The target was Thioredoxin domain-containing protein 17 from Brachionus.

Target sequence: MAKQSVFYSLKELKTYLNSIESVNRSIFILFTGNKDLPNEQSWCPDCNVADPVVKKCLEFLSEDSEFITCFVGDRPTWKNPQNEFRTDRDIQLKCIPTLVQWKKNKVLKEDQCADEALVQMLFEG

Starting nanobody (VHH) sequence: QVQLVESGGGLVQAEGSLRLSCLVSGDNFSTNPLGWYRQAPGKQREFVARIYVGGSTEYADSVRGRFTISKDNSKKTLYLQMGSLQPEDTAVYYCRLDLFEPYWGQGTQVTVSS

Modelled complex:
């Protein structure tokens, strides 16, 4: 099973990514909206559609891969054009959900993240 | 597989203290946020405290100043030190490991008598 990590801030995500820069493994990051108790549903409808598809596809990751979930905020935080993920020079996130292979130019956006075949292709390489 | 096992619950008098422990199996302990939640009878499960990977902490307003979350990476154990306990703190307490799909423990009962 691929290693899994969760982050709620850009600072912690970037600190972690820097700490593993020398590790030779494939890194995949899902940027998604925050979830609320009690129902564990996100304010982001597209994220709620994508999550079960991405979860199902985790079995296609190699054991030496890492899957990172990064929560970008609640709805007001995400809709703010000054959201740190939107403005960051390296991330420049435009939409959620967004699933990327880190340091490769492979990106799935929005409804693509709910397409099992596309997610599987991304994870398998 | 990831398993979370809570312990340390029990019956305690008001104004008393308890320390809850949560032993986490697997490789995900030190690299993911960990938290405590609770569910009183007839209520929805609610957030109590969280410790982030970098060590920062977050608390529900109802417990701030009375409860302290901490962890020991070498023992793969999450703790909740509960002080100044009140009857309103009576609940089943669950630990949670934040992964893409979170893992929950079975819960441990804390009962605070007046």
């Amino acid at each position: 099973m691929a290693k899994q990590s969760v982050f709620y801030s850009l600072k912690e995500l970037k600190t972690y990514l820097n700490s593993i820069e020398s590790v030779n493994r494939s890194i995949f990051i899902l940027f998604t909206g925050n979830k609320d108790l009690p129902n564990e549903q996100s304010w982001c409808p597209d994220c709620n559609v994508a999550d079960p598809v991405v979860k199902k596809c985790l079995e296609f990751l190699s054991e030496d891969s890492e899957f990172i979930t990064c929560f970008v905020g609640d709805r007001p935080t995400w809709k703010n054009p000054q959201n740190e993920f939107r403005t960051d020079r390296d991330i420049q996130l435009k939409c959620i959900p967004t699933l990327v292979q880190w340091k490769k130019n492979k990106v799935l956006k929005e409804d693509q993240c709910a397409d099992e075949a596309l997610v599987q292709m991304l994870f398998e390489g | 597989q990831v398993q979370l096992v809570e312990s340390g619950g029990g019956l305690v008098q008001a104004e008393g203290s308890l320390r809850l422990s949560c032993l986490v199996s697997g490789d995900n302990f030190s690299t993911n946020p960990l938290g405590w939640y609770r569910q009183a009878p007839g209520k929805q499960r609610e957030f109590v405290a969280r410790i982030y990977v970098g060590g920062s902490t977050e608390y529900a307003d109802s417990v701030r100043g009375r409860f302290t979350i901490s962890k020991d990476n070498s023992k793969k154990t999450l703790y909740l030190q509960m002080g100044s306990l009140q009857p309103e703190d009576t609940a089943v307490y669950y630990c949670r490991l934040d992964l893409f799909e979170p893992y929950w423990g079975q819960g441990t009962q804390v009962t605070v008598s007046s």

All structures and outcomes here were predicted computationally, and none was tested by experiment.

The first mutant carried p.Asn32Gln in the binder's CDR1 (numbering is sequential along each chain). Asn32 had hydrogen-bonded to the backbone of target Gln4 and Val6. The swap was predicted to impair binding. Gln32 kept only the Gln4 bond, although binder Thr31 gained contacts with target Ser5, Val6 and Tyr16. The longer amide probably fitted this strand's backbone less well.

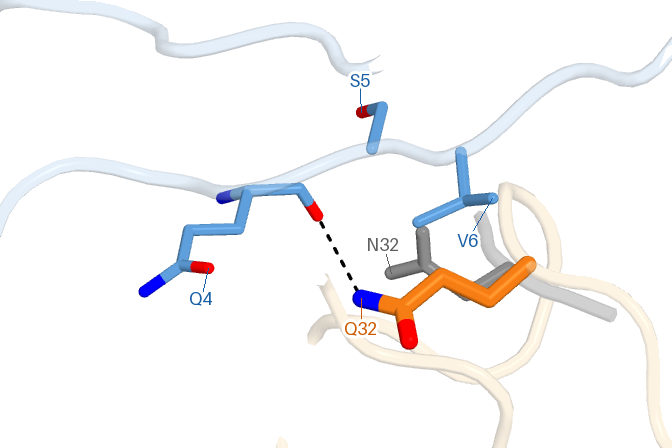
The p.Asn32Gln swap beside target Gln4, Ser5 and Val6, with the old side chain gray, the new one orange and target residues blue. The close-ups each come from a single predicted structure, whose polar contacts are dashed; a bond that most other predictions lack is treated as absent in the text.

Next came p.Asn32Leu + p.Tyr52Trp, replacing the same asparagine and a CDR2 tyrosine that lay against target Tyr8. This mutant was far inferior by the score. The model could not place it reliably, so no new contacts could be assigned and neither swap could be singled out.

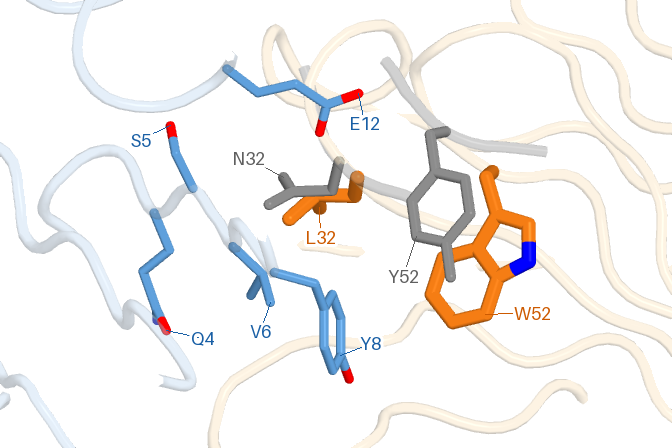
The p.Asn32Leu + p.Tyr52Trp swaps with target Gln4, Ser5, Val6, Tyr8 and Glu12.

In CDR3, p.Phe100Ile replaced a ring nestled among target Leu30, Asp51, Val54, Lys55, Phe67 and Thr69. Predicted binding was impaired. Ile100 reached all but Thr69. Binder Arg96 lost its salt bridge to target Glu40, which met binder Pro102 and Trp104 instead, and binder Tyr37 left target Leu37. A smaller, branched side chain probably filled this largely hydrophobic pocket less well.

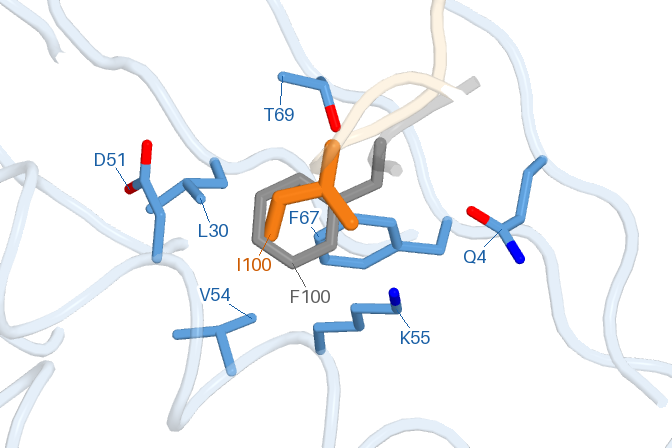
The p.Phe100Ile swap among target Leu30, Asp51, Val54, Lys55, Phe67 and Thr69.

On its own, p.Asn32Leu again replaced the amide bonded to target Gln4 and Val6. The mutant was inferior to the starting design by the score. Leu32 rested against target Ser5 and Val6, but its side chain could not form hydrogen bonds. New contacts from binder Asn28 and Thr31 apparently did not compensate.

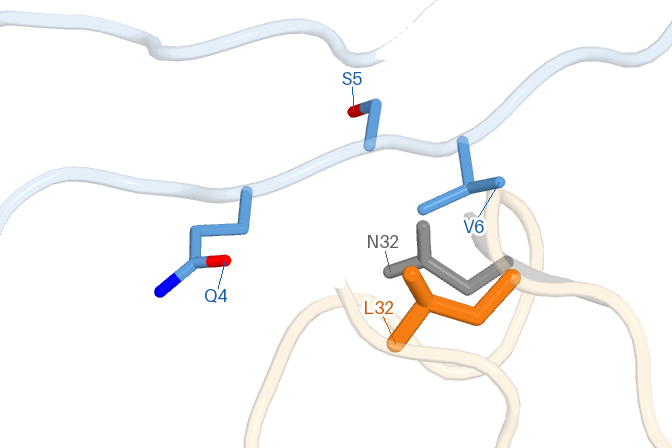
The p.Asn32Leu swap beside target Gln4, Ser5 and Val6.

With p.Glu101Trp, a CDR3 glutamate lying against target Lys55 became a large aromatic residue. The model predicted that this would impair binding. Trp101 touched target Pro52 as well as Lys55, but the extra surface may have been worth less than a negative charge near the lysine.

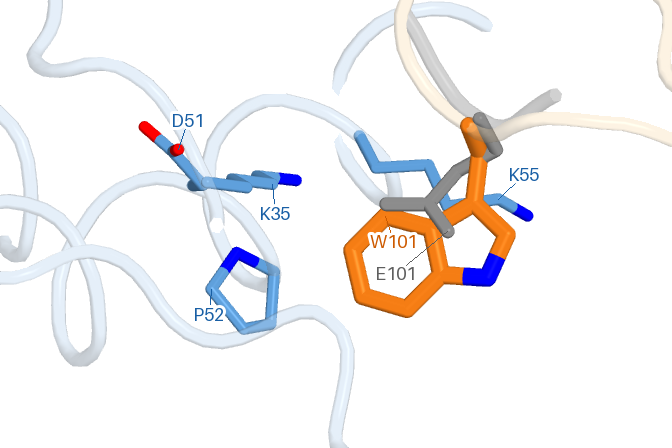
The p.Glu101Trp swap with target Lys35, Asp51, Pro52 and Lys55.

The swap p.Tyr52Val removed the CDR2 ring that leaned on target Tyr8. It was superior by the score, and this mutant became the current lead. Val52 sat against target Glu12, while binder Phe100 gained a backbone hydrogen bond to target Gln4. A compact side chain may have let the binder settle more snugly against the target.

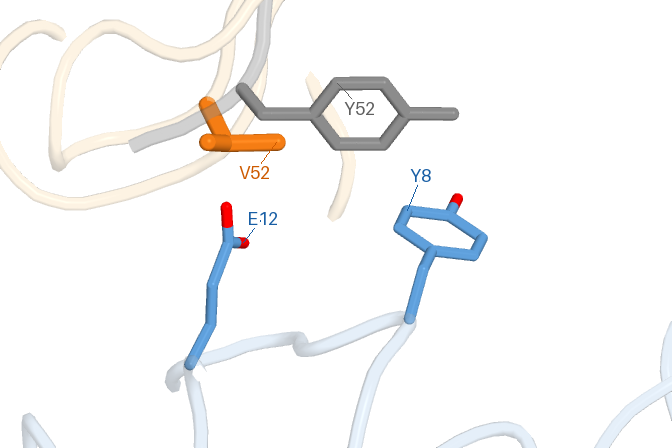
The p.Tyr52Val swap near target Tyr8 and Glu12.

On that background, p.Pro33Gly + p.Phe100Val changed the CDR1 proline resting on target Val6 and Tyr8, together with the pocket-filling phenylalanine. The pair was predicted to impair binding severely. The binder shifted, Gly33 only grazed the target, and Val100 lost target Leu30, Val54 and Thr69, its backbone bond moving from Gln4 to Lys35. Shrinking both residues probably left too little packing to hold the pose, though their shares were not separated.

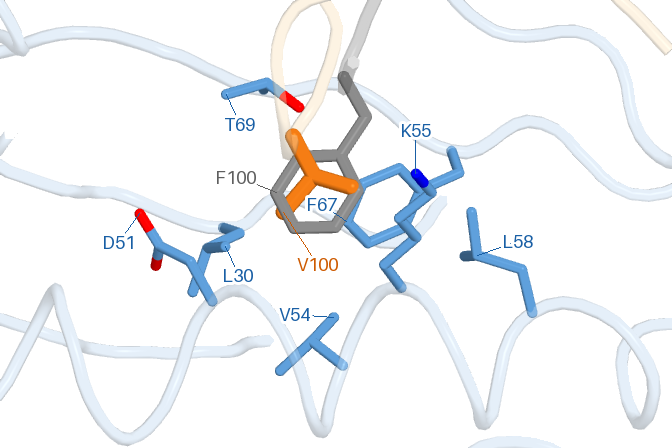
The p.Phe100Val swap with target Leu30, Asp51, Val54, Lys55, Leu58, Phe67 and Thr69.

Another mutant, p.Asn32Trp, put a bulky ring in place of the amide bonded to target Gln4 and Val6. By the score it was inferior to the current lead. Trp32 bonded only to the Gln4 backbone, and binder Phe100 lost its own bond to that residue. Like glutamine and leucine, tryptophan failed to reach the Val6 backbone, suggesting that a short polar side chain suited this spot.

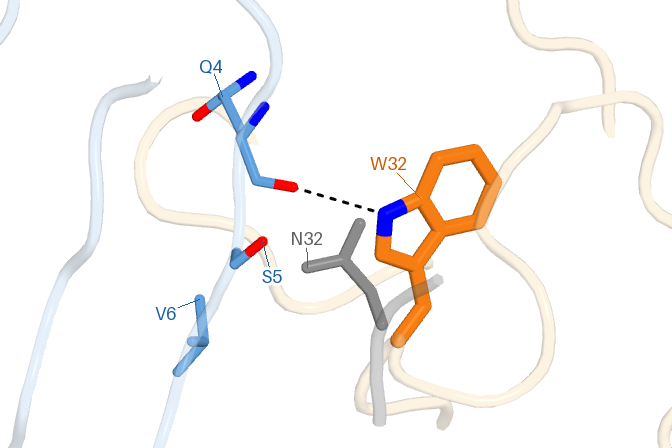
The p.Asn32Trp swap beside target Gln4, Ser5 and Val6.

The proline against target Val6 and Tyr8 was then changed alone, in p.Pro33Thr. This was predicted to improve binding, and the mutant took over as the current lead. Thr33 hydrogen-bonded to the Val6 backbone, binder Val52 and Val53 met target Phe7, and Val53 also reached Tyr16. Unlike proline, threonine can donate hydrogen bonds, which plausibly secured the strand and helped seat CDR2.

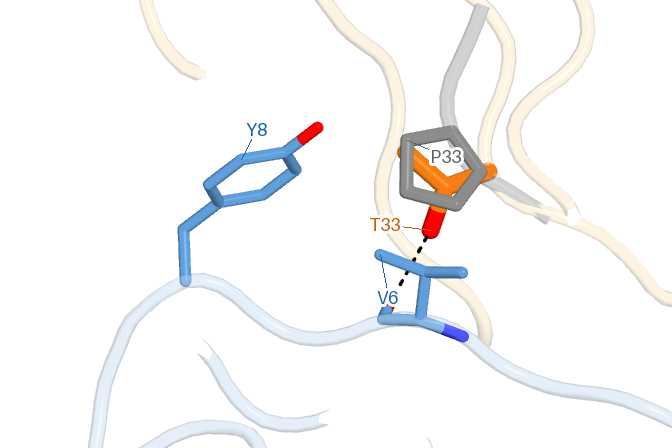
The p.Pro33Thr swap beside target Val6 and Tyr8.

In p.Thr33Pro + p.Glu101Thr, the threonine bonded to target Val6 was replaced along with the glutamate, which by now formed a salt bridge with target Lys55. The score rated the mutant far inferior. Pro33 returned to Val6 and Tyr8, Thr101 merely touched Lys55, and CDR2 lost target Phe7 and Tyr16. Either the lost hydrogen bond or the lost charge could have contributed.

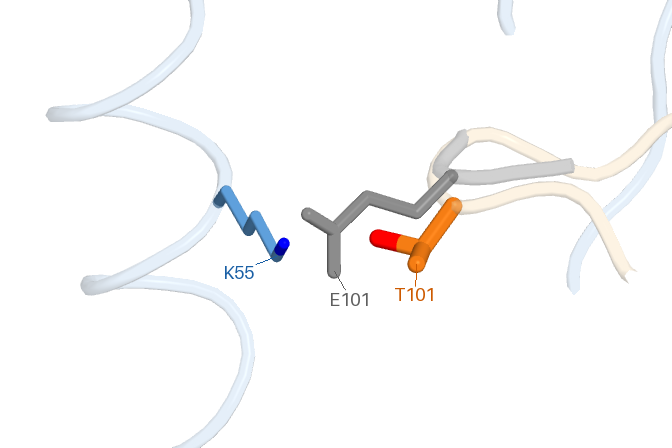
The p.Glu101Thr swap next to target Lys55.

The combination p.Thr33Pro + p.Glu58Gln changed the same threonine and a CDR2 glutamate that had no consistent target partner. It was predicted to impair binding. Gln58 found no partner either, and Pro33 lay on target Val6 and Tyr8. Binder Val52 left target Phe7, Val53 left Tyr16, and Ser56 lost its bond to Glu12. The proline was the likelier cause, though it was not isolated here.

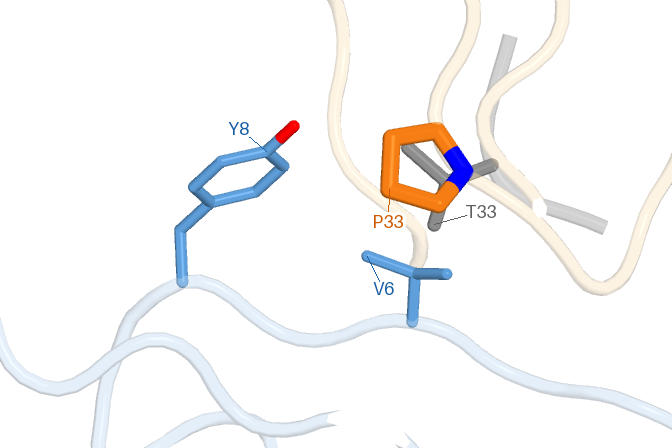
The p.Thr33Pro swap beside target Val6 and Tyr8.

The mutant p.Ser56Gly + p.Pro102Ala altered a CDR2 serine hydrogen-bonded to target Glu12 and a CDR3 proline that only brushed target Glu40. Superior by the score, it became the current lead. Gly56 and Ala102 made little contact themselves, but binder Glu58 gained a hydrogen bond to target Ser9. Added loop flexibility may have allowed this, although neither swap was tested alone.

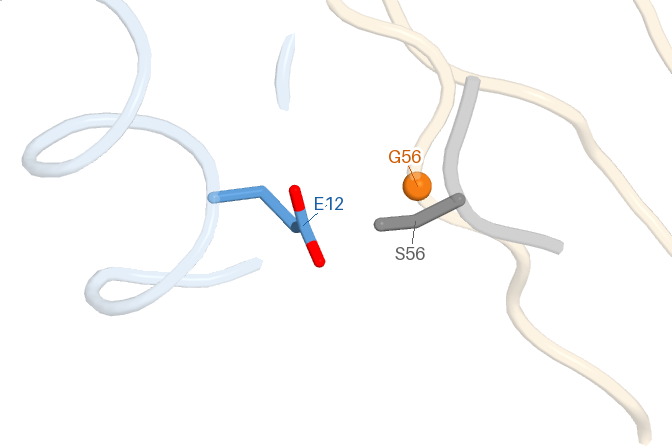
The p.Ser56Gly swap near target Glu12.

From this lead, p.Thr33Pro alone removed the threonine bonded to the backbone of target Val6. Predicted binding was greatly impaired. Pro33 again rested on Val6 and Tyr8, and binder Asn32 picked up a Val6 backbone bond. However, binder Val52 lost target Phe7, Val53 lost Tyr16, and Glu58 lost Ser9. This isolated the value of Thr33 and suggested that it also positioned CDR2.

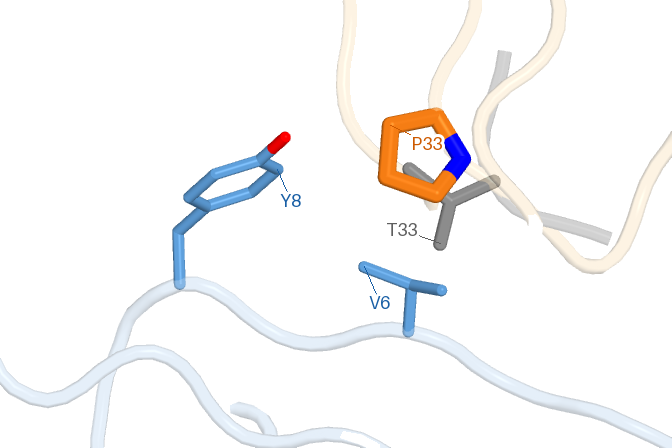
The p.Thr33Pro swap with target Val6 and Tyr8.

The pair p.Thr33Pro + p.Glu58Gln was then applied to the current lead, where Thr33 held target Val6 and Glu58 bonded to target Ser9 near the like-charged Glu12. The result was far inferior by the score. Pro33 lay on Val6 and Tyr8, Gln58 had no lasting contact, and the Val52–Phe7 and Val53–Tyr16 contacts between binder and target disappeared. The proline alone could have accounted for a drop this large.

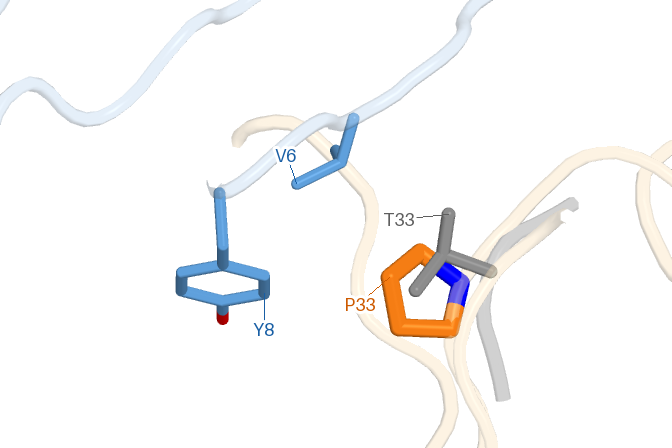
The p.Thr33Pro swap next to target Val6 and Tyr8.

Within CDR3, p.Glu101Thr + p.Ala102Pro replaced the salt-bridge partner of target Lys55 and the alanine at the fringe of target Glu40. Predicted binding was essentially unchanged, and the current lead was kept. Thr101 hydrogen-bonded to Lys55, Pro102 hardly met Glu40, and binder Arg45 gained target Leu37 and Pro38. A neutral polar group could apparently stand in for the charge, at least in this pairing.

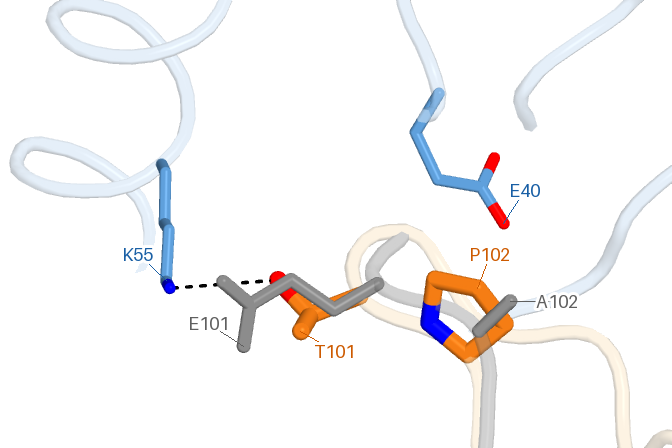
The p.Glu101Thr + p.Ala102Pro swaps with target Glu40 and Lys55.

Returning to p.Thr33Pro + p.Glu101Thr, now on the Gly56 background, again changed the partners of target Val6 and Lys55. This was predicted to impair binding sharply. Thr101 hydrogen-bonded to Lys55 and Pro33 lay on Val6 and Tyr8, but binder Val52 and Val53 lost target Phe7 and Tyr16. The pattern resembled that of the proline alone, making it the likely main cause.

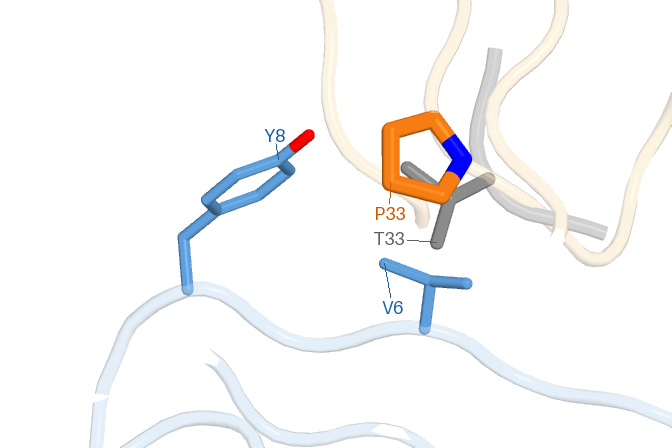
The p.Thr33Pro swap alongside target Val6 and Tyr8.

In p.Gly56Ser + p.Glu101Thr, the glycine skimming target Glu12 was replaced together with the glutamate paired with target Lys55. By the score, the mutant was far inferior. Ser56 bonded to Glu12 and Thr101 to Lys55, yet binder Val52 lost target Phe7 and Glu58 lost Ser9. Because Thr101 had been tolerated alongside Pro102, suspicion fell on the serine, which may have held CDR2 in a poorer position. The pairing left that unproven.

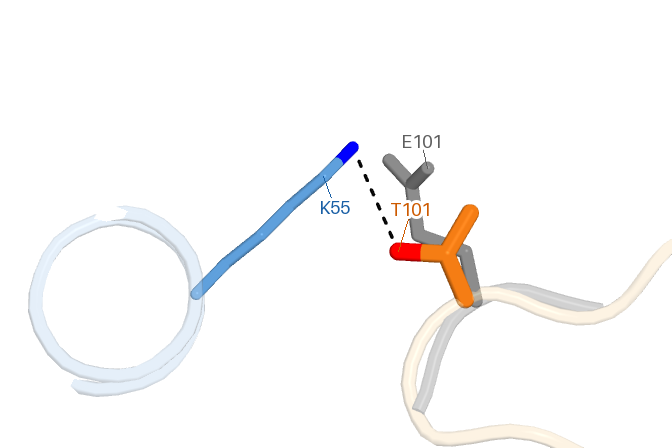
The p.Glu101Thr swap beside target Lys55.

The single swap p.Glu58Gln neutralized the glutamate that bonded to target Ser9 close to target Glu12. It was inferior to the current lead by the score. Gln58 bonded to Glu12 instead of Ser9, and binder Val52 lost target Phe7. Relieving the charge repulsion apparently mattered less than keeping the loop's existing arrangement.

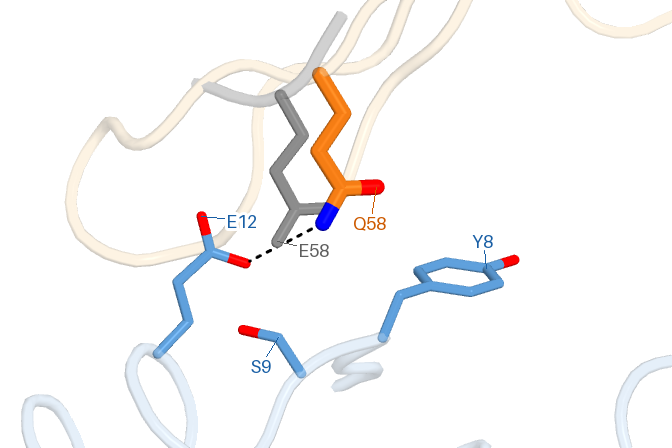
The p.Glu58Gln swap with target Tyr8, Ser9 and Glu12.

The best design overall carried p.Pro33Thr + p.Tyr52Val + p.Ser56Gly + p.Pro102Ala. It was far superior to the starting nanobody by the score, and its interface was predicted with confidence.

Final sequence: QVQLVESGGGLVQAEGSLRLSCLVSGDNFSTNTLGWYRQAPGKQREFVARIVVGGGTEYADSVRGRFTISKDNSKKTLYLQMGSLQPEDTAVYYCRLDLFEAYWGQGTQVTVSS

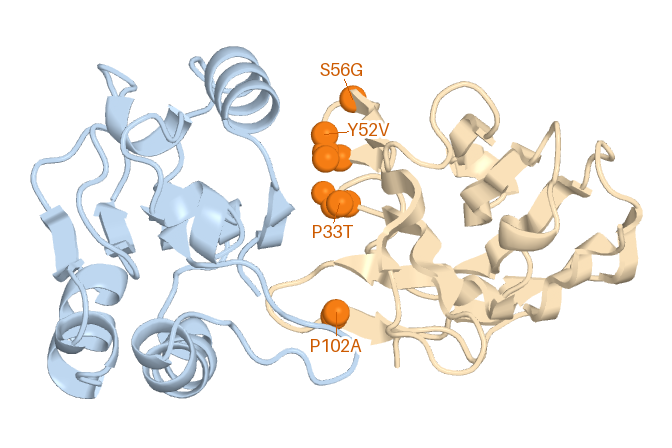
The whole final complex, with the target pale blue, the binder pale orange and side chains that differ from the start as orange spheres.

The predictions favored a binder that hydrogen-bonded to the target's N-terminal strand while filling the neighbouring pocket. Binder Thr33 held the Val6 backbone, supported by Thr31 at target Lys3 and by Asp98 and Arg50 at target Tyr8. At binder position 100, phenylalanine's large ring was preferred for the pocket lined by target Leu30, Asp51, Val54, Lys55, Leu58 and Phe67.

In CDR2, the predictions favored compact, hydrophobic Val52, which with Val53 covered target Phe7, Glu12 and Tyr16. They also favored Glu58 for target Ser9 and, less certainly, glycine at 56. Binder position 101 suited an acidic or, in one pairing, small polar partner for target Lys55. Binder Arg96 and Trp104 engaged target Glu40, and binder Tyr37 and Trp104 covered target Leu37, though none of these was varied.

The predictions disfavored proline at binder position 33, smaller branched residues at 100, aromatic bulk at 52 or 101, and glutamine at 58. Larger or nonpolar replacements for Asn32 also fared poorly, though they were tried only beside Pro33. New hydrogen bonds to target Glu12 did not bring a predicted gain when they came at the expense of the Ser9 bond and the packing around Phe7.